# Mutating a minibinder against a snail FAS1 domain

A phenylalanine on a short helix, with leucine and isoleucine side chains nearby, gave this site its hydrophobic character. The target was a FAS1 domain-containing protein from the apple snail Pomacea canaliculata, and the binder was a helical miniprotein of 77 residues.

Target sequence: MLPPGGAIPKVLSEVPDLSILLSVVKAAGMTDQLSAVGPFTLFAPTNHAFHSLPAGELSQLFKNTTRLREVLSHHIAKGTTYSAGLQPQMTIPVLNGALSLVNEGSMVNINNASSIIFADLNASNGVIHLIDSVLFLTQ

Starting binder: SNMSEEREELKEYIKELVEELEKDPEFAEVVERARELIKEGEENGEMENDIGLDNMLGMLMAMIASRYEVVEKRRRQ

Computed backbone of the complex, before any changes:
């Protein structure tokens, strides 16, 4: 269940394509939470995912750590959801809201907005799936 | 060619962020540090490097959030 290699923030620090996400975690004050026993599943936007945000939206996130925490909490589920356990359609509860996931075999979409581009990156307290867009709460 | 356009867009994000911060005197030290980072990045080629630009944005996010917490504590007092 908890493989060696360090907790989620340690694993993030070792993946260059997740450097912006690690900064977000630190800025939101959630490093200790993601280092807890878990298990957690983190849907991790890549650096490219952050670049695709509208410029005004990214700048406003920098200036509001409450919103930053709300957005980040939308990416974190309790429990371990490996890619092999994904159903063709499922809802995953997250710390802030829920994600709608559609698994088409070769492609896994979340909220009809983001795709898992690399799955099952292990941490000692959970699993990380890299995604290609930042997830926002839907109405 | 799309990579070059994305780099220019990220450079504009960074400039826009610095301009927004400059409007608030509480962030003046962050603005000064940000301008130093941009100048250093131009001099060492990091502004032409996707990884370098990503790292710069991450550092700016950390500095802004850290400063915001100091400002919020003062407002609550």
């Amino acid at each position: 269940m908890l493989p060696p290699g360090g907790a989620i923030p340690k694993v993030l620090s070792e993946v260059p394509d997740l450097s912006i996400l690690l900064s977000v975690v630190k800025a939101a004050g959630m490093t200790d939470q993601l280092s807890a026993v878990g298990p957690f599943t983190l849907f991790a936007p890549t650096n490219h995912a952050f670049h695709s945000l509208p410029a005004g939206e990214l700048s406003q996130l920098f200036k509001n750590t409450t919103r930053l925490r709300e957005v980040l909490s939308h990416h974190i589920a309790k429990g371990t959801t490996y890619s092999a356990g994904l159903q063709p359609q499922m809802t995953i509860p997250v710390l802030n809201g829920a994600l709608s996931l559609v698994n088409e075999g070769s492609m896994v979409n979340i909220n009809n907005a983001s795709s898992i581009i690399f799955a099952d990156l292990n941490a000692s307290n959970g699993v990380i799936h890299l995604i290609d867009s930042v997830l926002f709460l839907t109405q | 060619s799309n990579m070059s356009e994305e780099r220019e867009e990220l450079k504009e994000y960074i400039k826009e962020l610095v301009e927004e911060l400059e409007k608030d005197p509480e962030f003046a030290e962050v603005v000064e540090r940000a301008r130093e980072l941009i100048k250093e990045g131009e001099e060492n080629g990091e502004m032409e490097n996707d990884i370098g630009l990503d790292n710069m944005l991450g550092m700016l996010m950390a500095m802004i959030a850290s400063r915001y917490e100091v400002v919020e504590k003062r407002r609550r007092q």

All structures and binding outcomes here were computational predictions, not measurements, so experiments might tell a different story. Each step mutated the best design so far, called the parent, and was judged against it.

## The binder's first and third helices

Step 1 was E6L, and by the model's reckoning the variant bound about as well as the parent. It replaced an acid early in the binder's first helix with a hydrophobic side chain. Neither version could be placed reliably on the target, so there were no contacts to compare. Glu6 stayed.

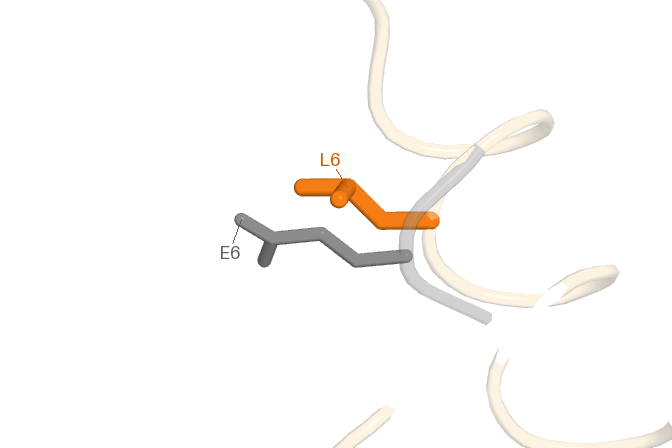
E6L, with the old binder laid onto the new pose and no target residue near enough to draw; close-ups show the old side chain in gray, the new in orange and target residues in blue. Each close-up shows one of several predicted models, with close polar atoms joined by dashes; some don't hold up in repeat predictions, and the text doesn't count them.

With E16D and M61Y in place in step 2, the binder was predicted to bind worse. The first mutation shortened an acid in helix 1, and the second put a rigid, hydroxyl-bearing ring in place of a flexible methionine in helix 3. The pose remained uncertain, neither change could be blamed individually, and both were dropped.

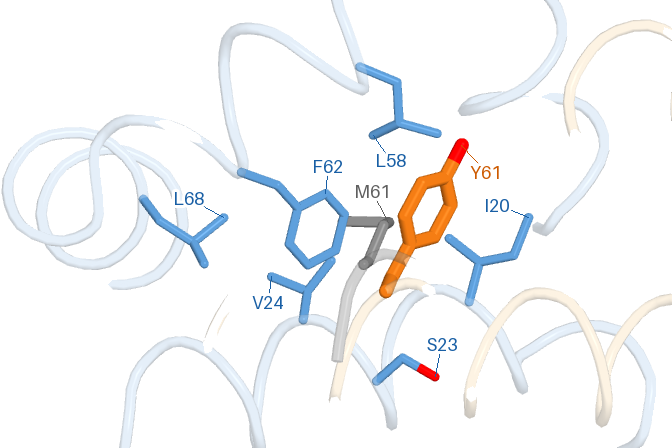
M61Y, with the target's Ile20, Ser23, Val24, Leu58, Phe62 and Leu68.

Step 3 introduced Y13D, and what followed in the model was weaker binding. A large aromatic residue in helix 1 had become a small, charged one. Losing that hydrophobic surface may have mattered, but without a dependable pose this was only a guess. Tyr13 stayed.

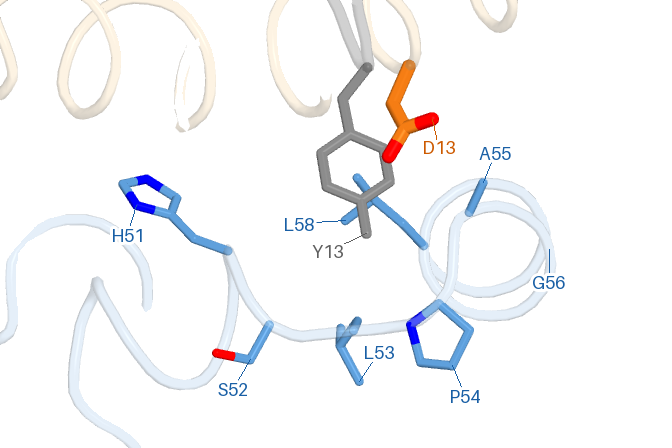
Y13D, with the target's His51 through Gly56 and Leu58.

## Facing the target's Phe62 to Arg69 stretch

Y68G, in step 4, seemed to enhance predicted affinity greatly. With the tyrosine gone from helix 3, the binder had a well-defined pose for the first time. Gly68 itself only grazed the target's Lys63 and Thr65, so the gain could hardly have come from its own contacts. Glycine usually costs a helix some stability, but here removing the side chain probably let the helix settle against the target. This variant became the parent.

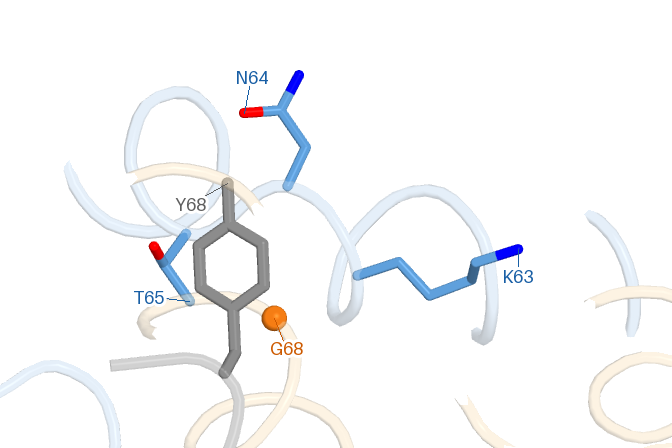
Y68G, with the target's Lys63, Asn64 and Thr65.

Following M61F in step 5, the modelled complex showed impaired binding. The binder's Met61 had rested against the target's Ile20, Leu58 and Phe62, and phenylalanine met the same hydrophobic group. Over in helix 1, though, the binder's Leu17 lost touch with the target's Ala55. The ring suited its neighbors chemically, but in this parent it may have disturbed how the two helices sat together on the target. Met61 was retained.

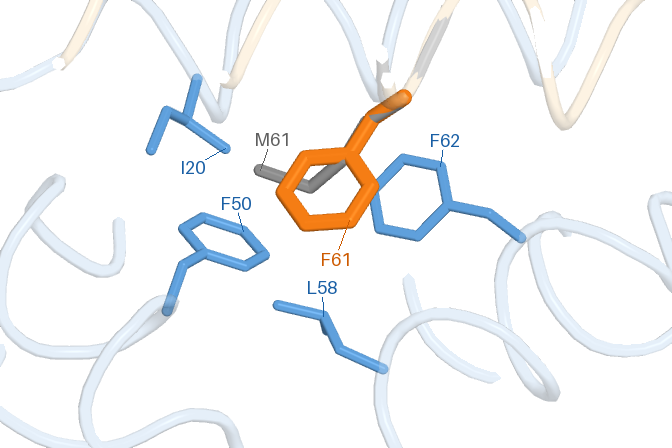
M61F, with the target's Ile20, Phe50, Leu58 and Phe62.

For E16M with E69R, step 6, the computed call was worse. Binder position 16 only brushed the target's Ala55, whether as glutamate or methionine. The binder's Glu69 had formed a salt bridge with the target's Arg69 and a hydrogen bond to its Thr65. As arginine, it leaned on Thr65 and hydrogen-bonded to the target's Ala27 backbone, but the salt bridge was gone. Reversing the charge opposite an arginine was the likelier cause, though the pairing left that unproven. Neither mutation was kept.

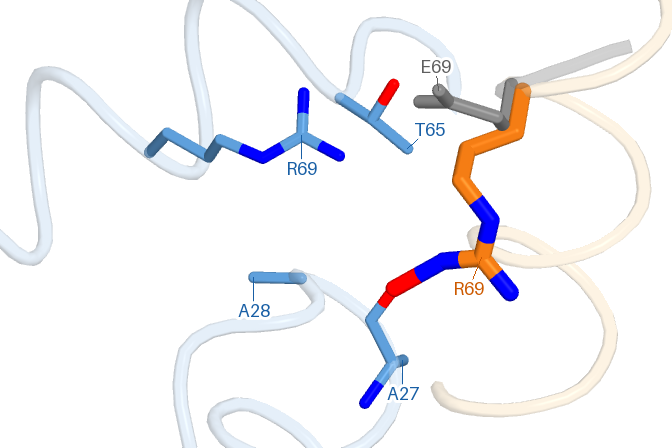
E69R, with the target's Ala27, Ala28, Thr65 and Arg69.

## Around the target's His51 and Ser23

Step 7 combined Y13L and A62M, and the model rated the variant a stronger binder than the parent. The binder's Tyr13 had spread across the target's His51, Leu53, Pro54, Ala55 and Leu58, with a hydrogen bond to the Leu53 backbone. Leucine kept only His51, Ala55 and Leu58. In helix 3, the binder's Ala62 had scarcely reached the target's Ser23 and Ala27, whereas methionine lay against Ser23 and Lys26.

The neighbors adjusted as well. The binder's Leu17 reached the target's Leu58, and its Asp54 gained contact with Ile20 and a hydrogen bond to His51, while its Leu57 left His51. A more compact residue at 13 and a longer one at 62 could both have helped. Both were carried into the new parent.

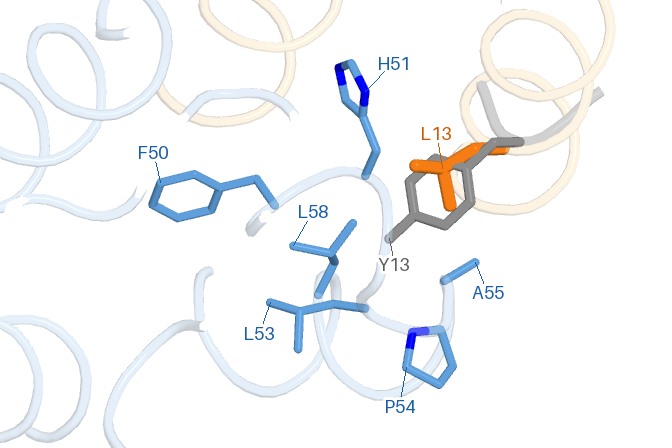
Y13L, with the target's Phe50, His51, Leu53, Pro54, Ala55 and Leu58.

With D54R and E72N in step 8, the binder was expected to bind far worse. The binder's Asp54, in helix 3, had sat against the target's Ile20 and Asn47 and hydrogen-bonded to Asn47 and His51. Arginine gave all that up and lay against the target's Pro16 and Ser19. The binder's Leu10 also lost His51, and its Leu13 and Glu20 lost Ala55.

Further along helix 3, Asn72 gained a hydrogen bond to the target's Lys63 backbone, where glutamate had made only glancing contact. The main damage probably came from replacing a short hydrogen-bond acceptor with a long cation, although D54R was not tested alone. The pair was discarded.

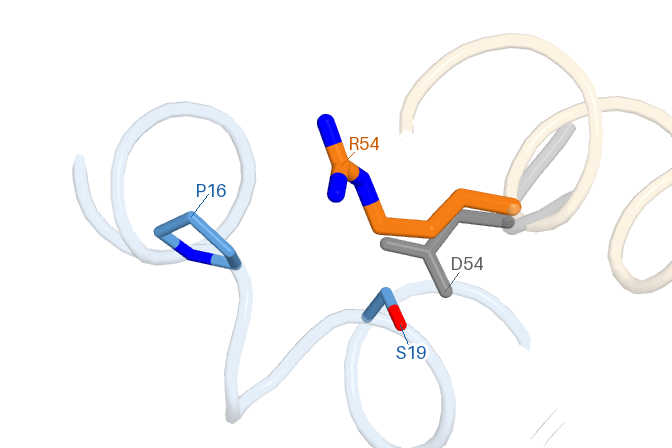
D54R, with the old binder laid onto the new pose and the target's Pro16 and Ser19 drawn.

Step 9 changed the binder by L13Y and N55D, and the predicted result was impairment. Tyrosine regained its broad footprint, including the hydrogen bond to the target's Leu53 backbone. However, the binder's Leu17 lost Leu58, its Glu20 lost Ala55, and the salt bridge from its Glu69 disappeared. Binder position 55 just skimmed the target's Ser19 either way, although the added charge could not be ruled out as a cause. Extra contacts at one residue had seemingly come at the expense of others. The parent stood.

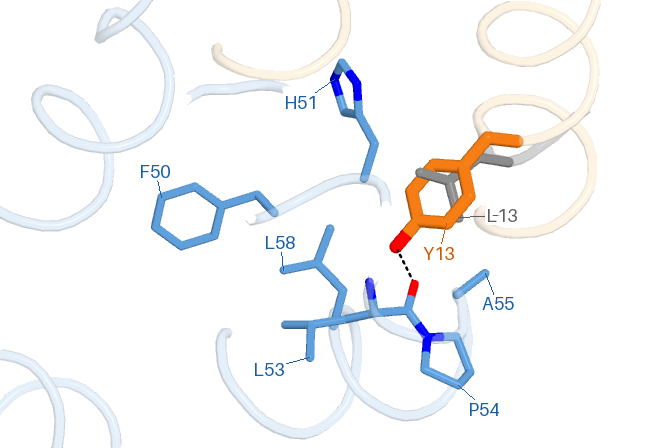
L13Y, with the target's Phe50, His51, Leu53, Pro54, Ala55 and Leu58.

L13F, alone in step 10, appeared to diminish affinity in the model. Phenylalanine touched the target's His51, Ala55 and Leu58, just as leucine had. Yet the binder's Leu17 lost Leu58, and its Asp54 lost both Ile20 and the hydrogen bond to His51. These were the very contacts gained in step 7, which suggested that a ring at position 13 kept its neighbors from seating properly. Leu13 stayed.

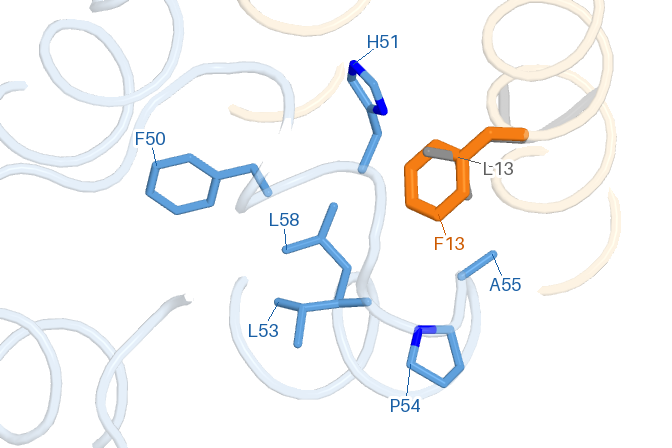
L13F, with the target's Phe50, His51, Leu53, Pro54, Ala55 and Leu58.

## Along the contact face of helix 3

After G68Y in step 11, the predicted complex showed severely impaired binding. Locally the tyrosine looked productive: it lay against the target's Lys63, Asn64 and Thr65 and hydrogen-bonded to Asn64, where glycine had merely grazed Lys63. But the binder's Met61 moved off the target's Ile20 and Leu58 and onto Ser23 and Val24. As step 4 had hinted, bulk at 68 probably pushed helix 3 out of position, trading hydrophobic packing for contacts at the rim. Gly68 was kept.

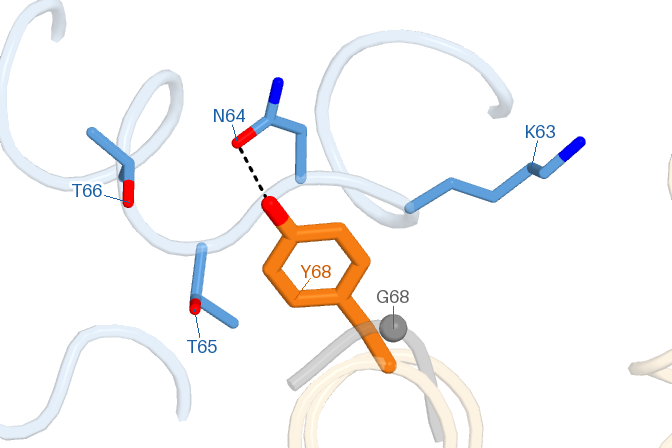
G68Y, with the target's Lys63, Asn64, Thr65 and Thr66.

The model's call on step 12, L57P with A65R, was far worse. The binder's Leu57 had rested on the target's Ile20, and its Ala65 on Ala27. The variant no longer had a trustworthy pose. Proline lacks the backbone NH that a helix needs, and arginine may have been too large for a spot where alanine already reached the target. Either could have been responsible, and both were dropped.

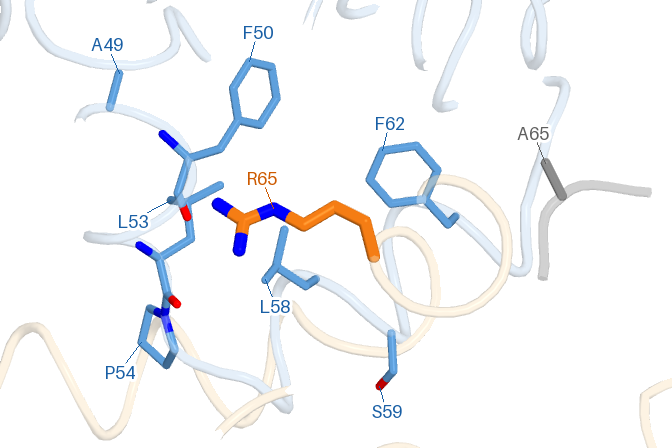
A65R, with the variant laid onto the earlier design's pose near the target's Phe50, Leu53, Pro54, Leu58, Ser59 and Phe62.

## The target's Ala55 and Leu58 patch

Step 13 paired L13R with L17E, and by the model's estimate the variant was a far weaker binder than the parent. The binder's Leu13 had covered the target's His51, Ala55 and Leu58, and its Leu17 had covered Leu58 and Ser59. Arg13 instead lay along Leu53 and hydrogen-bonded to the backbone of His51, Leu53 and Pro54. Glu17 touched Gly56 and Leu58 and hydrogen-bonded to Gly56 and Ser59.

Elsewhere, the binder's Glu20 lost Ala55, its Asp54 lost Ile20, and its Glu69 lost the salt bridge. The new hydrogen bonds presumably could not repay the cost of stripping water from charged groups on a largely nonpolar patch. Both leucines stayed.

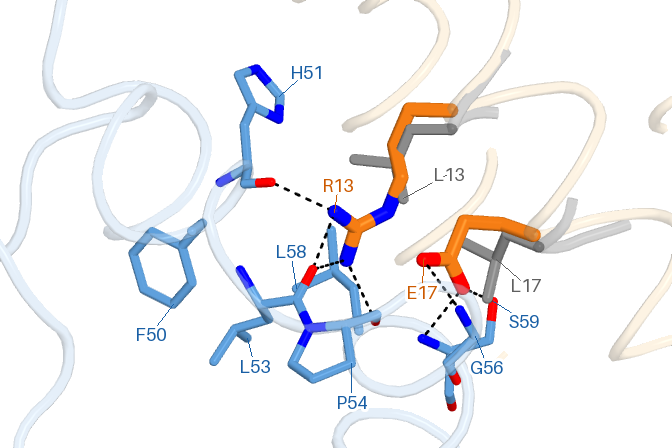
L13R and L17E, with the target's Phe50, His51, Leu53, Pro54, Gly56, Leu58 and Ser59.

With L13D in step 14, the binder was predicted to bind much worse. Aspartate made only faint contact with the target's His51 and Ala55 and no longer reached Leu58, and the binder's Glu20 lost Ala55. New contacts from the binder's Glu72 to the target's Asn64 and Thr65 did not compensate. In line with step 3, a short acid seemed a poor cover for this patch, and it was rejected.

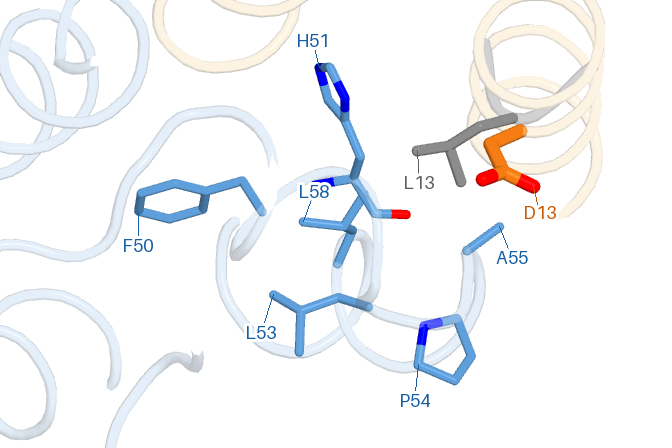
L13D, with the target's Phe50, His51, Leu53, Pro54, Ala55 and Leu58.

Step 15 made the change L13A, and a large loss of computed binding followed. Alanine held none of leucine's contacts with the target's His51, Ala55 and Leu58, and the binder's Asp54 slipped off Ile20. Since alanine is uncharged and favors helices, the missing hydrophobic bulk was the simplest explanation. Position 13 apparently needed enough side chain to reach the patch without crowding its neighbors, and Leu13 remained.

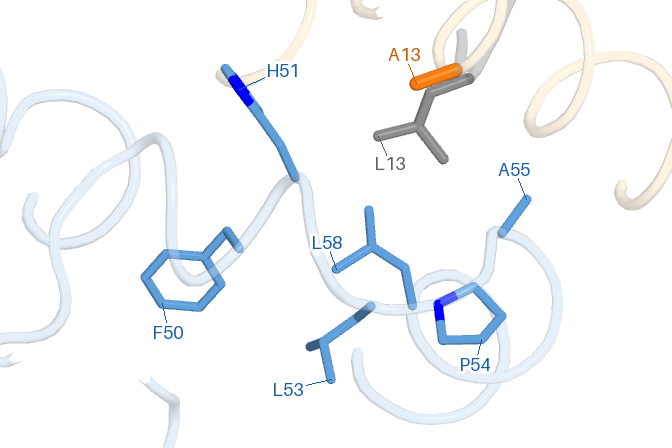
L13A, with the target's Phe50, His51, Leu53, Pro54, Ala55 and Leu58.

## The target's Ile20, Leu58 and Phe62

M61F, in step 16, seemed to enhance predicted affinity. Like the methionine before it, the binder's Phe61 sat against the target's Ile20, Leu58 and Phe62, so the contacts alone did not explain the gain. The same mutation had lost in step 5, before the parent carried Leu13 and Met62. Because positions 13 and 61 both touched the target's Leu58, one possibility was that shrinking Tyr13 had made room for the ring, though Met62 could also have contributed. The mutation was kept.

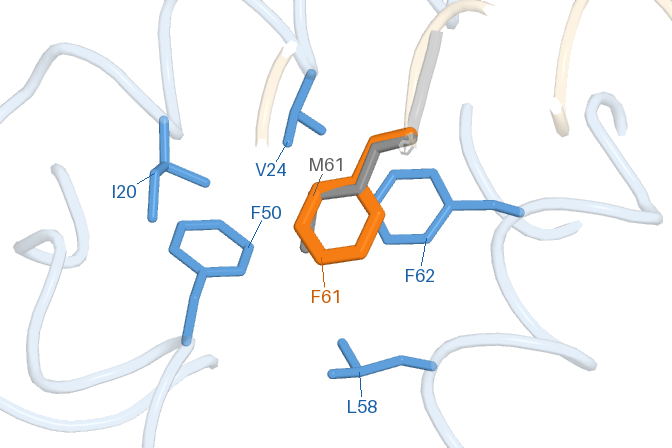
M61F, with the target's Ile20, Val24, Phe50, Leu58 and Phe62.

## What this target wanted from a binder

The best design overall carried Y13L, M61F, A62M and Y68G. It had a confidently modelled interface and was predicted to bind far better than the starting binder.

Final binder: SNMSEEREELKELIKELVEELEKDPEFAEVVERARELIKEGEENGEMENDIGLDNMLGMLFMMIASRGEVVEKRRRQ

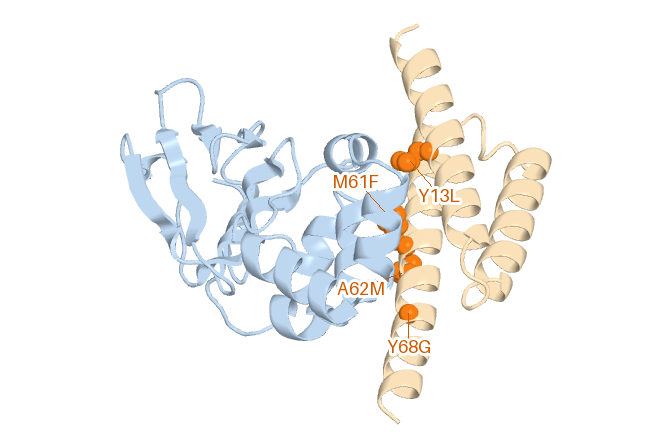
The whole final complex, with the target in pale blue, the binder in pale orange and the side chains that differ from the start as orange spheres.

The predictions favored a hydrophobic center built on the target's Ile20, Leu58 and Phe62. On the binder, that meant leucine at 13, supported by leucines at 17 and 57, and phenylalanine at 61 once Leu13 and Met62 were present. Met62 covered the target's Ser23, Lys26 and Ala27, while Ile64 rested against Phe62 and Lys63. The small Ala65 and Gly68 appeared to let helix 3 lie close.

Around that center, the favored design placed acids opposite suitable partners. The binder's Asp54 hydrogen-bonded to the target's Asn47 and His51, its Glu69 paired with Arg69, and its Asp24, never varied, paired with Lys63.

The clearest things to avoid were tyrosine at binder position 68 and a small, charged or aromatic residue at 13. Arginine at 54, 65 or 69, glutamate at 17 and proline at 57 also looked unfavorable, though each was tested only alongside another mutation. Above all, the predictions favored side chains that let the whole interface seat together over ones that simply made more contacts of their own.